The surface this nanobody covers, on DNA primase from Clostridium botulinum, is mostly helical. A loop leads into a stretch rich in glutamates, and beside it hydrophobic side chains lie among polar ones.

The target sequence was: MLKVSFNYTDRFNQLCTMEHTYDKKVLESRNDIELLTEEFIMFLRSTGFKDEDIQKYVLKIINDKLK

The starting nanobody, numbered sequentially rather than by an antibody scheme, was: EVQLVESGGGQVETGGSLRLSCQASGSTFSIFLMAWFRQRPGKEREFVATIIIRVDFPTYGSSVKGRFTISRDNAKSTVYLQMNSLKPEDTAVYYCYAKRGYDESWGQGTQVTVSS

Predicted starting complex, target first:
């Protein structure tokens, strides 16, 4: 079992949380870094960030290193 | 385990548009990302665009940002590269790439030629 959880309290004091649980069968073809990358993007979206903002600030460096 | 077939290449004038397609087959469940790379004449292969499939999250190389758009159609296991405002320096063989865990797959490539 793998569990991923995130918590974020915004400047308006609104709490955003996300938790997903995966069993081994779901994880067979995916490594942990790939899963965490997907989960983090899902979490940022759930807190209201737009994809263009996420790309600009959070994941730009990751994409520059995918070469 | 994953086979990739590119299509949509061809010749187009400067300023024109083309759409490349990459269809994945085989064990396409759980593909992490698909990407486009290109190899210009006499140059090394370079990154063009990628999309993290499960979350529909695209990113672009600096030379194509604003002109190229990567998208997916999960029902067809297909990724597209819409290329607008094409320039002669976009002339290259374009390769599709897929990553699933530790497995990597490359397509055979499709030629794009942009004439002045």
């Amino acid at each position: 079992m793998l569990k991923v959880s995130f918590n974020y309290t915004d400047r308006f004091n609104q709490l955003c949380t996300m938790e997903h649980t995966y069993d081994k069968k779901v994880l067979e073809s995916r490594n942990d870094i790939e899963l965490l990358t997907e989960e983090f993007i899902m979490f940022l979206r759930s807190t209201g960030f737009k994809d263009e903002d996420i790309q600009k600030y959070v994941l730009k460096i990751i994409n520059d290193k995918l070469k | 385990e994953v086979q990739l077939v590119e299509s949509g290449g061809g010749q187009v004038e400067t300023g024109g548009s083309l759409r490349l397609s990459c269809q994945a087959s085989g064990s396409t469940f759980s593909i992490f990302l698909m990407a486009w790379f290109r190899q210009r004449p006499g140059k090394e292969r370079e990154f063009v665009a990628t999309i993290i499939i499960r979350v529909d999250f695209p990113t672009y190389g600096s030379s194509v940002k604003g002109r190229f758009t990567i998208s997916r159609d999960n029902a067809k296991s297909t990724v597209y590269l819409q290329m607008n405002s094409l320039k002669p320096e976009d002339t290259a063989v374009y390769y599709c790439y897929a990553k699933r865990g530790y497995d990597e797959s490359w397509g055979q490539g499709t030629q794009v030629t942009v004439s002045s």

Structures and outcomes alike were computed, not measured: each change in binding reflects how a structure prediction model rated that variant's interface.

At the start, the binder's CDR1 laid F32 against target E34, T37 and E38. In CDR2, R54 formed salt bridges with target E38 and E39, while V55 and F57 packed around target I41. CDR3 reached target N31 and E34. Each step made substitutions in the best design so far, the template.

Step 1 tried F57→M/T59→Y/R100→Q, and predicted binding was about the same. In CDR2, methionine kept the phenylalanine's partners, and tyrosine spread over target Q55, L59, K60 and N63, where threonine had only grazed Q55. Position 100 in CDR3 stayed peripheral. Losses elsewhere, including binder K99's salt bridge to target E34, may have offset the added packing.

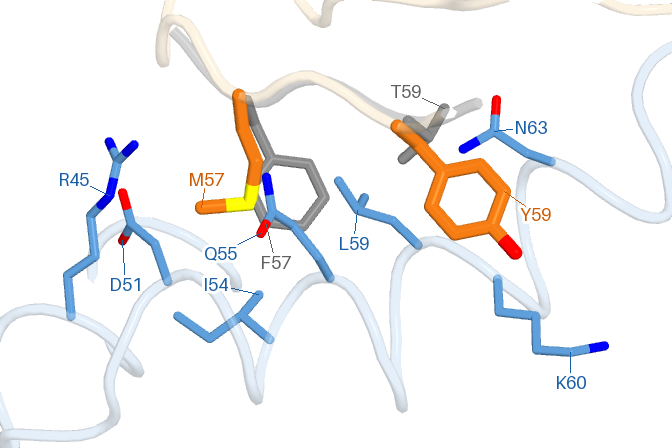
F57→M/T59→Y near target Q55, L59 and N63, with old side chains gray, new ones orange and target residues blue. Each close-up shows one of several predicted models, with close polar atoms joined by dashes; a bond that most other predictions lack is treated as absent in the text.

Step 2, L33→M/D56→Y/F57→Y, was predicted to weaken binding greatly. Binder L33 in CDR1 had lacked a steady contact, D56 had made a backbone hydrogen bond to target R45, and F57 had lain against target I41, I54 and L59. Two adjacent tyrosines may have fitted poorly, but the variant could not be placed reliably.

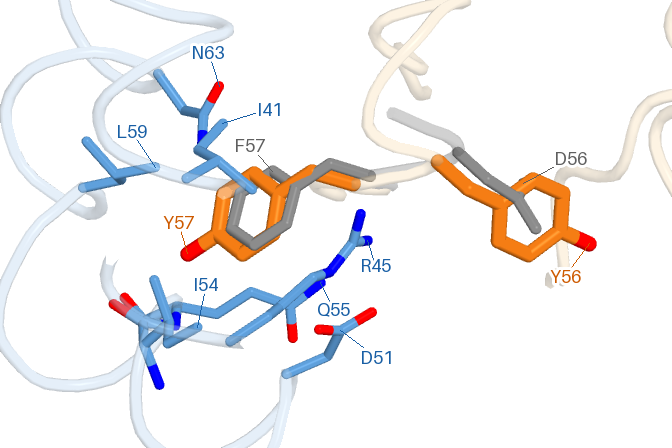
F57→Y/D56→Y laid onto the template's pose, near target I41, R45 and I54.

With I52→V/V55→F/G101→I in step 3, the modelled interface deteriorated sharply, leaving no dependable pose. Binder I52 in CDR2 had been marginal, but V55 had nestled against target E38, I41 and M42, and G101 in CDR3 had made a backbone hydrogen bond to target E34. Crowding by phenylalanine or backbone restriction by isoleucine could have been responsible.

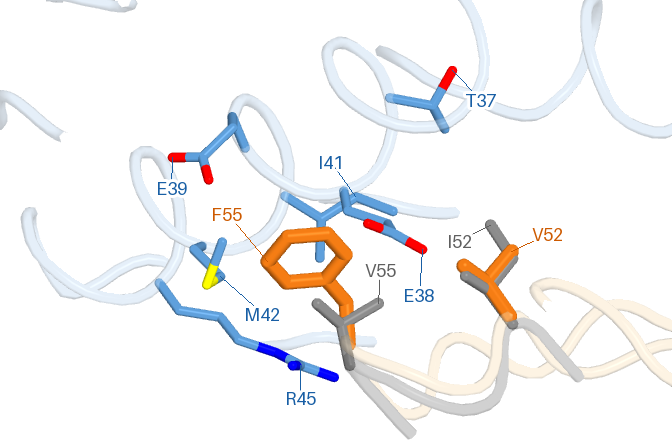
V55→F/I52→V laid onto the template's pose, near target E38, I41 and M42.

Step 4 introduced V55→I/R100→Y/G101→H and left predicted binding essentially level. Isoleucine, branched like valine, preserved its contacts, and Y100 only brushed the target. The backbone hydrogen bond at 101 moved from target E34 to N31. Binder I52 gained packing, while S30 lost its hydrogen bonds and K99 its salt bridge. The starting design remained the template.

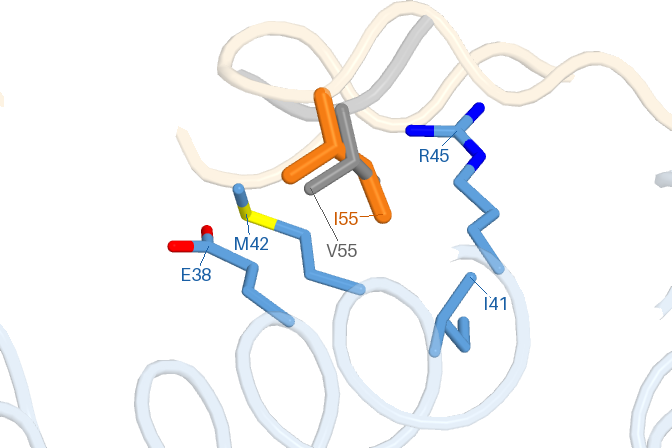
V55→I beside target E38, I41, M42 and R45.

In step 5, F57→M/T59→Y/Y102→N outperformed the template in silico and replaced it. The flexible M57 retained the old contacts and added target R45, and Y59 again covered target Q55, L59, K60 and N63. Binder F47 and T50 also engaged target N63, while N102 in CDR3 gave up the tyrosine's packing against target N31. Only positions 100 and 102 differed from step 1, so the CDR3 context apparently mattered.

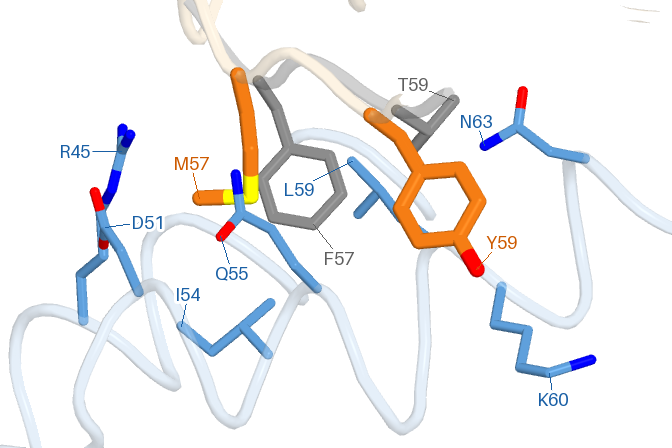
F57→M/T59→Y beside target R45, Q55, L59 and N63.

Step 6 made D56→N/Y59→H/K99→R, and predicted binding was weaker. The smaller histidine hydrogen-bonded to target N63 but no longer covered Q55 and L59. Arginine, though still positive, lost the lysine's salt bridge to target E34, and position 56 stayed marginal. Either loss could have contributed.

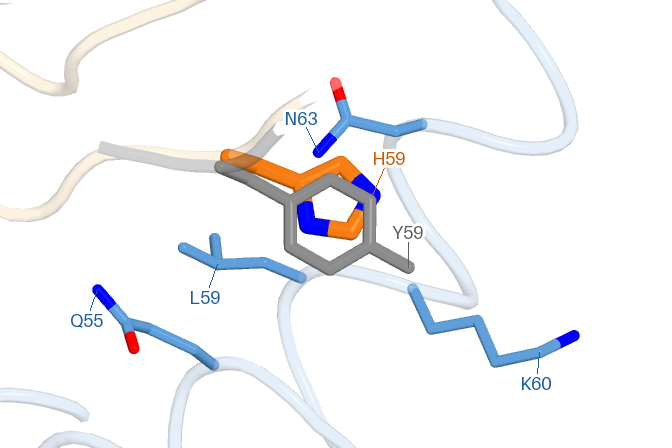
Y59→H beside target Q55, L59, K60 and N63.

The variant in step 7, S30→G/Y59→F/K99→T, was expected to be a weaker binder. Without the hydroxyl, the ring at 59 traded target K60 and N63 for V58, suggesting that a polar tip suited that polar patch. T99 could not form the salt bridge to target E34, and G30 in CDR1 had a backbone bond to target R30 but no hold on S29.

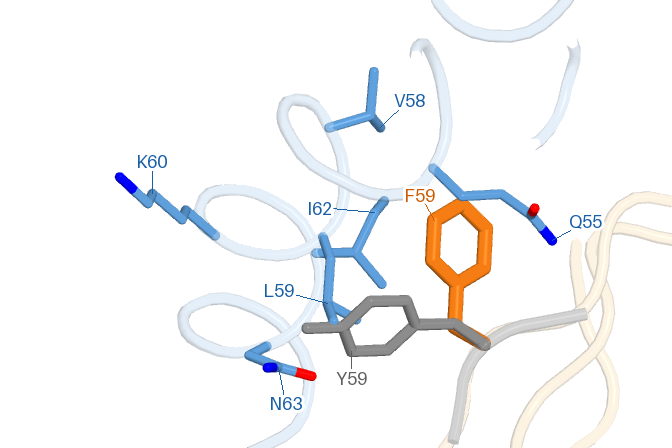
Y59→F beside target Q55, V58, L59 and N63.

Step 8 changed CDR2 with R54→I/D56→K/P58→Y, which underperformed by a wide margin in silico and gave no reliable pose. Isoleucine could not reproduce R54's salt bridges to target E38 and E39 or its hydrogen bond to Y22. That was a plausible cause, though P58, with its backbone bond to target Q55, and the marginal D56 were replaced too.

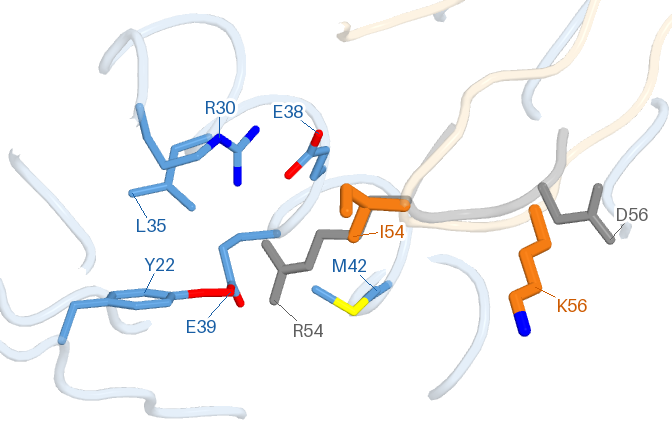
R54→I/D56→K with target Y22, E38 and E39.

With T28→I/R100→Q/G101→N in step 9, the modelled interface improved, and all three were carried forward. N101 kept the glycine's backbone bond to target E34 and added a side-chain hydrogen bond to the backbone of target N31. Binder N102 gained a backbone bond to E34 as well. These bonds may have outweighed the loss of K99's salt bridge, since I28 in CDR1 and Q100 made little or no contact.

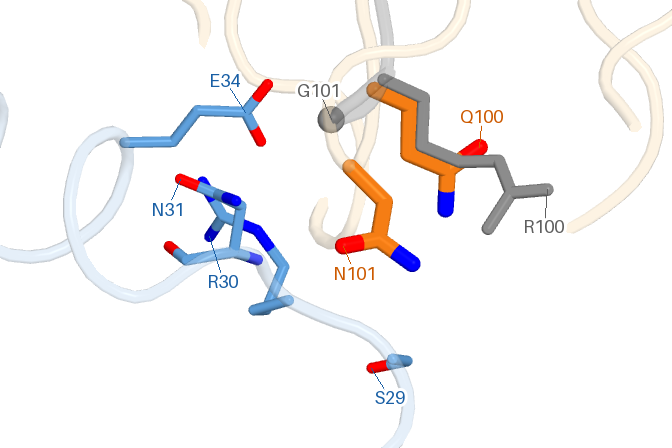
G101→N/R100→Q beside target S29, N31 and E34.

Step 10, Y59→T/Q100→R/N101→G, was predicted to weaken binding. Threonine hydrogen-bonded to target N63 but fell short of K60, glycine lost the bond to target N31, and position 100 stayed peripheral. Binder N102 also let go of target E34. K99's salt bridge returned, evidently without making up the difference.

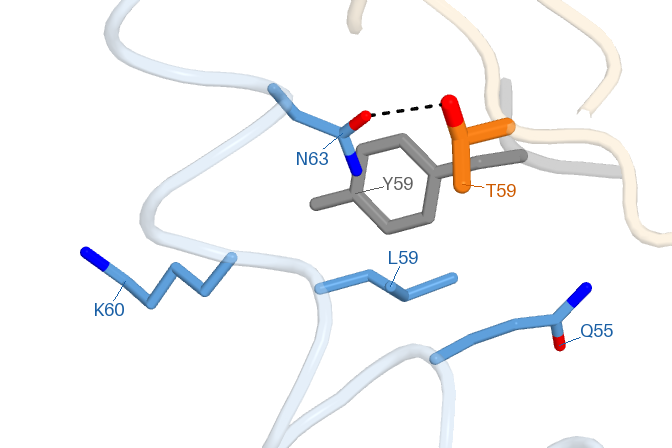
Y59→T beside target Q55, L59, K60 and N63.

After F32→L/R54→E/V55→T in step 11, predicted binding was far weaker, with no trustworthy placement. In the template's pose, glutamate at 54 would face target E38 and E39, probably turning attraction into repulsion. The variant also lost F32's ring and put a hydroxyl where V55 had met the hydrophobic target residues I41 and M42.

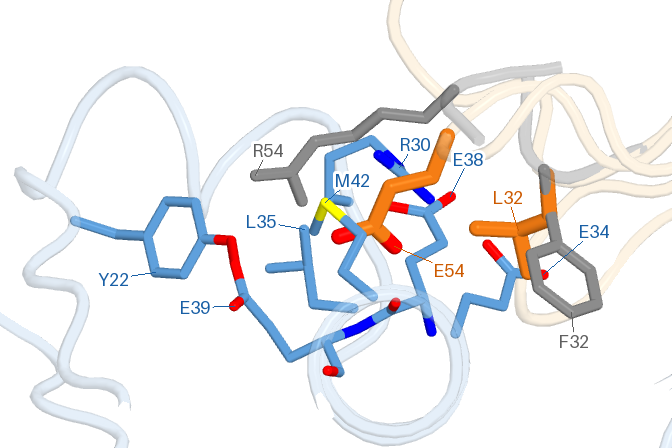
R54→E/F32→L laid onto the template's pose, near target E34, E38 and E39.

Step 12 brought F32→V/L33→G/N102→S, and the modelled interface deteriorated severely. Binder F32 had covered target E34, T37 and E38, L33 had come to rest on target L66, and N102 had made a backbone bond to E34. Shrinking both CDR1 side chains plausibly stripped away packing, although the new pose was too uncertain to tell.

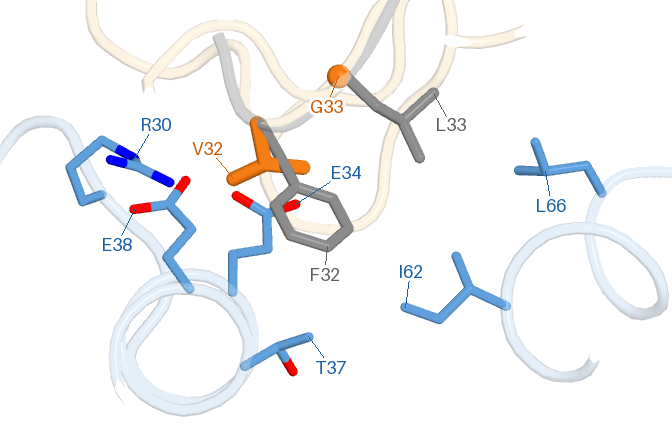
F32→V/L33→G laid onto the template's pose, near target T37, E38 and L66.

In step 13, I52→Y/K99→L/D103→T was predicted to strengthen binding and became the template. Isoleucine had packed against target L59; tyrosine also reached I62 and hydrogen-bonded to N63, its ring and hydroxyl suiting a patch both hydrophobic and polar. Binder F32 gained target I62, and F47 and T50 took over target L66 from L33. In CDR3, positions 99 and 103 made little or no contact before or after, so Y52 was the likeliest contributor, though it was not tested alone.

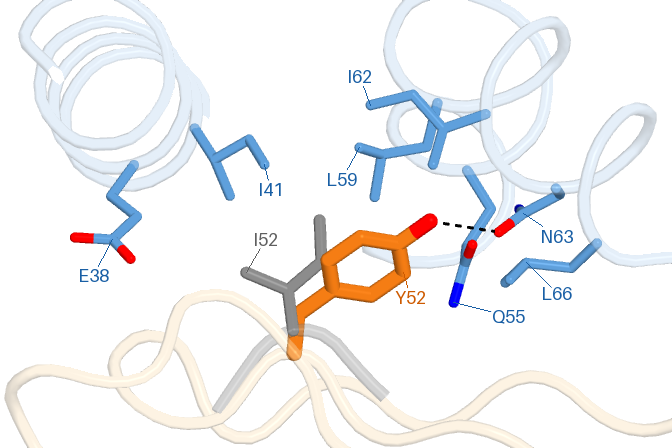
I52→Y beside target L59, I62 and N63.

Step 14, F32→N/T50→S/L99→F, gave what was expected to be a much weaker binder, and its position was unresolved. A small polar amide replaced the ring spanning target E34, T37, E38 and I62, and serine in CDR2 shortened the side chain that had met target L66. Lost packing seemed a likely cause, though new bulk at the marginal position 99 could also have interfered.

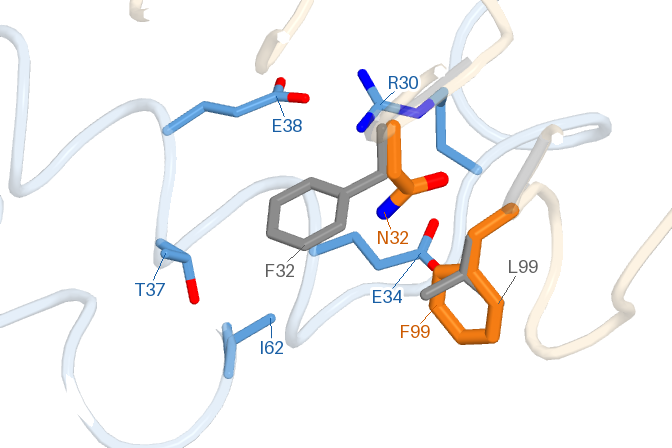
F32→N/L99→F laid onto the template's pose, near target E34, T37, E38 and I62.

For step 15, Y59→D/L99→P/N101→S underperformed heavily in silico, and no credible pose emerged. Y59 had by then packed against target Q55, N63 and K67, hydrogen-bonding to K67, a span aspartate could hardly cover. Proline may have distorted CDR3, where N101 had engaged target S29, N31 and E34.

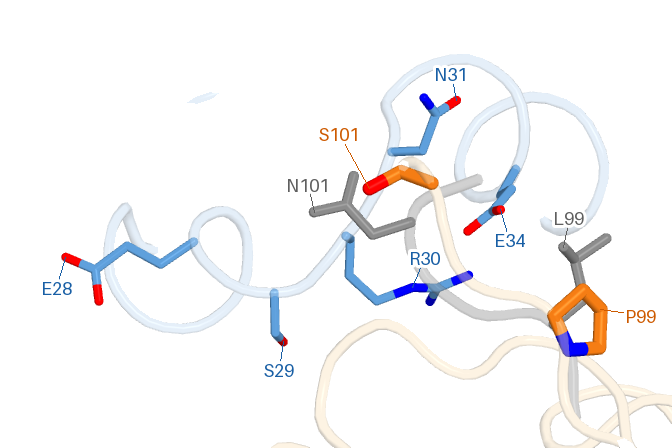
N101→S/L99→P laid onto the template's pose, near target S29, N31 and E34.

Step 16 tested I31→F/T50→S/Y52→F, and predicted binding was weaker. F52 kept the packing against target L59 and I62 but had no hydroxyl for N63. S50 only skimmed target L66, where threonine had packed, and position 31 in CDR1 stayed marginal. The missing hydroxyl, the missing methyl or both may have been responsible.

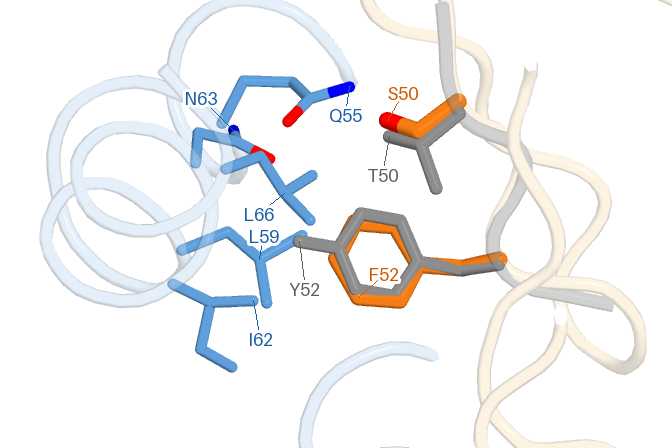
Y52→F/T50→S beside target L59, I62, N63 and L66.

With F29→L/S30→D/N101→Y in step 17, predicted binding hardly changed, and the template stayed. In CDR1, L29 remained peripheral and D30 kept the backbone bond to target R30. Y101 lost the hydrogen bond to target N31 but still packed there and kept its backbone bond to E34, suggesting that asparagine was not essential.

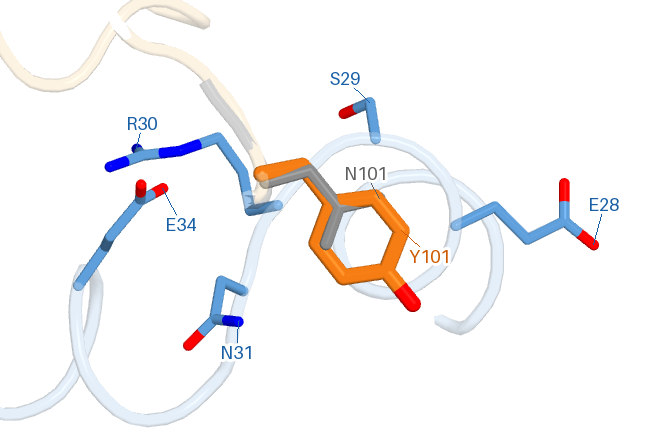
N101→Y beside target S29, N31 and E34.

Step 18, F32→N/P58→A/Y59→W, was predicted to weaken binding drastically, leaving the pose in doubt. As in step 14, F32's broad packing surface was removed. Alanine may also have loosened CDR2 where proline had made a backbone bond to target Q55, and tryptophan was bulkier than the tyrosine that had bonded to target K67.

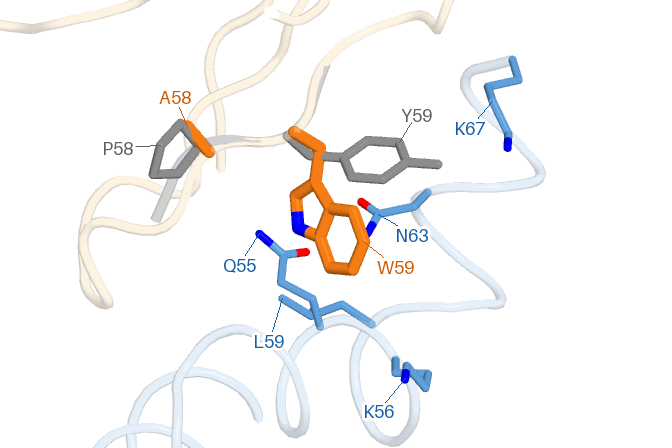
Y59→W/P58→A laid onto the template's pose, near target Q55, N63 and K67.

In step 19 came D56→G/Y59→L/L99→G, and the modelled interface deteriorated. Leucine at 59 still met target N63 and K67 but lost the packing against Q55 and the hydrogen bond to K67. The glycines replaced residues with little contact, yet may have loosened their loops, since binder Q100 and N102 lost bonds to target S29 and E34.

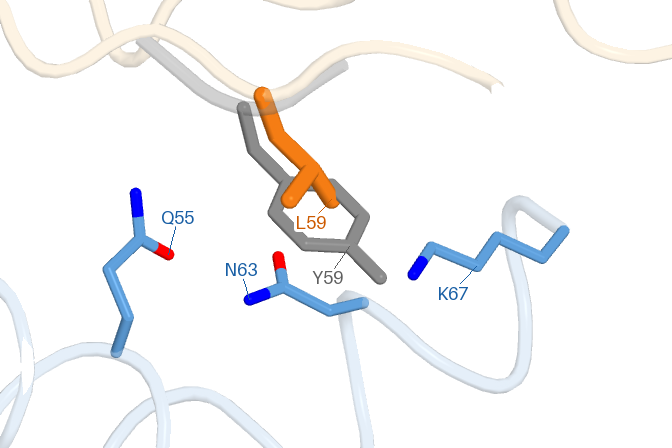
Y59→L beside target Q55, N63 and K67.

The best design overall came from step 13 and was expected to be a far stronger binder than the start, although its predicted interface was only moderately confident. It carried T28→I/I52→Y/F57→M/T59→Y/K99→L/R100→Q/G101→N/Y102→N/D103→T.

Its sequence was: EVQLVESGGGQVETGGSLRLSCQASGSIFSIFLMAWFRQRPGKEREFVATIYIRVDMPYYGSSVKGRFTISRDNAKSTVYLQMNSLKPEDTAVYYCYALQNNTESWGQGTQVTVSS

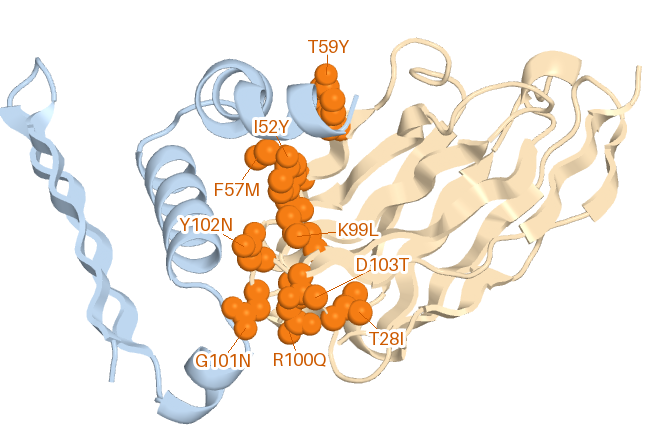
The whole final complex, with the target pale blue, the binder pale orange and side chains that differ from the start as orange spheres.

So what did this target want from a binder? Substitutions always came in groups, so each preference is an inference. At the glutamate-rich helix, the predictions favored an aromatic F32 over target E34, T37 and E38, a positive R54 facing E38 and E39, and valine or isoleucine at 55 against target I41. On the neighboring helix, they favored tyrosines at 52 and 59, with rings for packing and hydroxyls for target N63 and K67, supported by framework F47 and CDR2 T50 on target L66. Methionine or phenylalanine served at 57, next to a retained P58.

In CDR3, the predictions favored hydrogen bonds to target S29, N31 and E34, while the salt bridge from position 99 was dispensable and position 101 accepted several side chains. They argued against designs that shrank F32, removed or reversed the charge of R54, put an aromatic or polar residue at 55, or replaced P58 or either of the tyrosines at 52 and 59.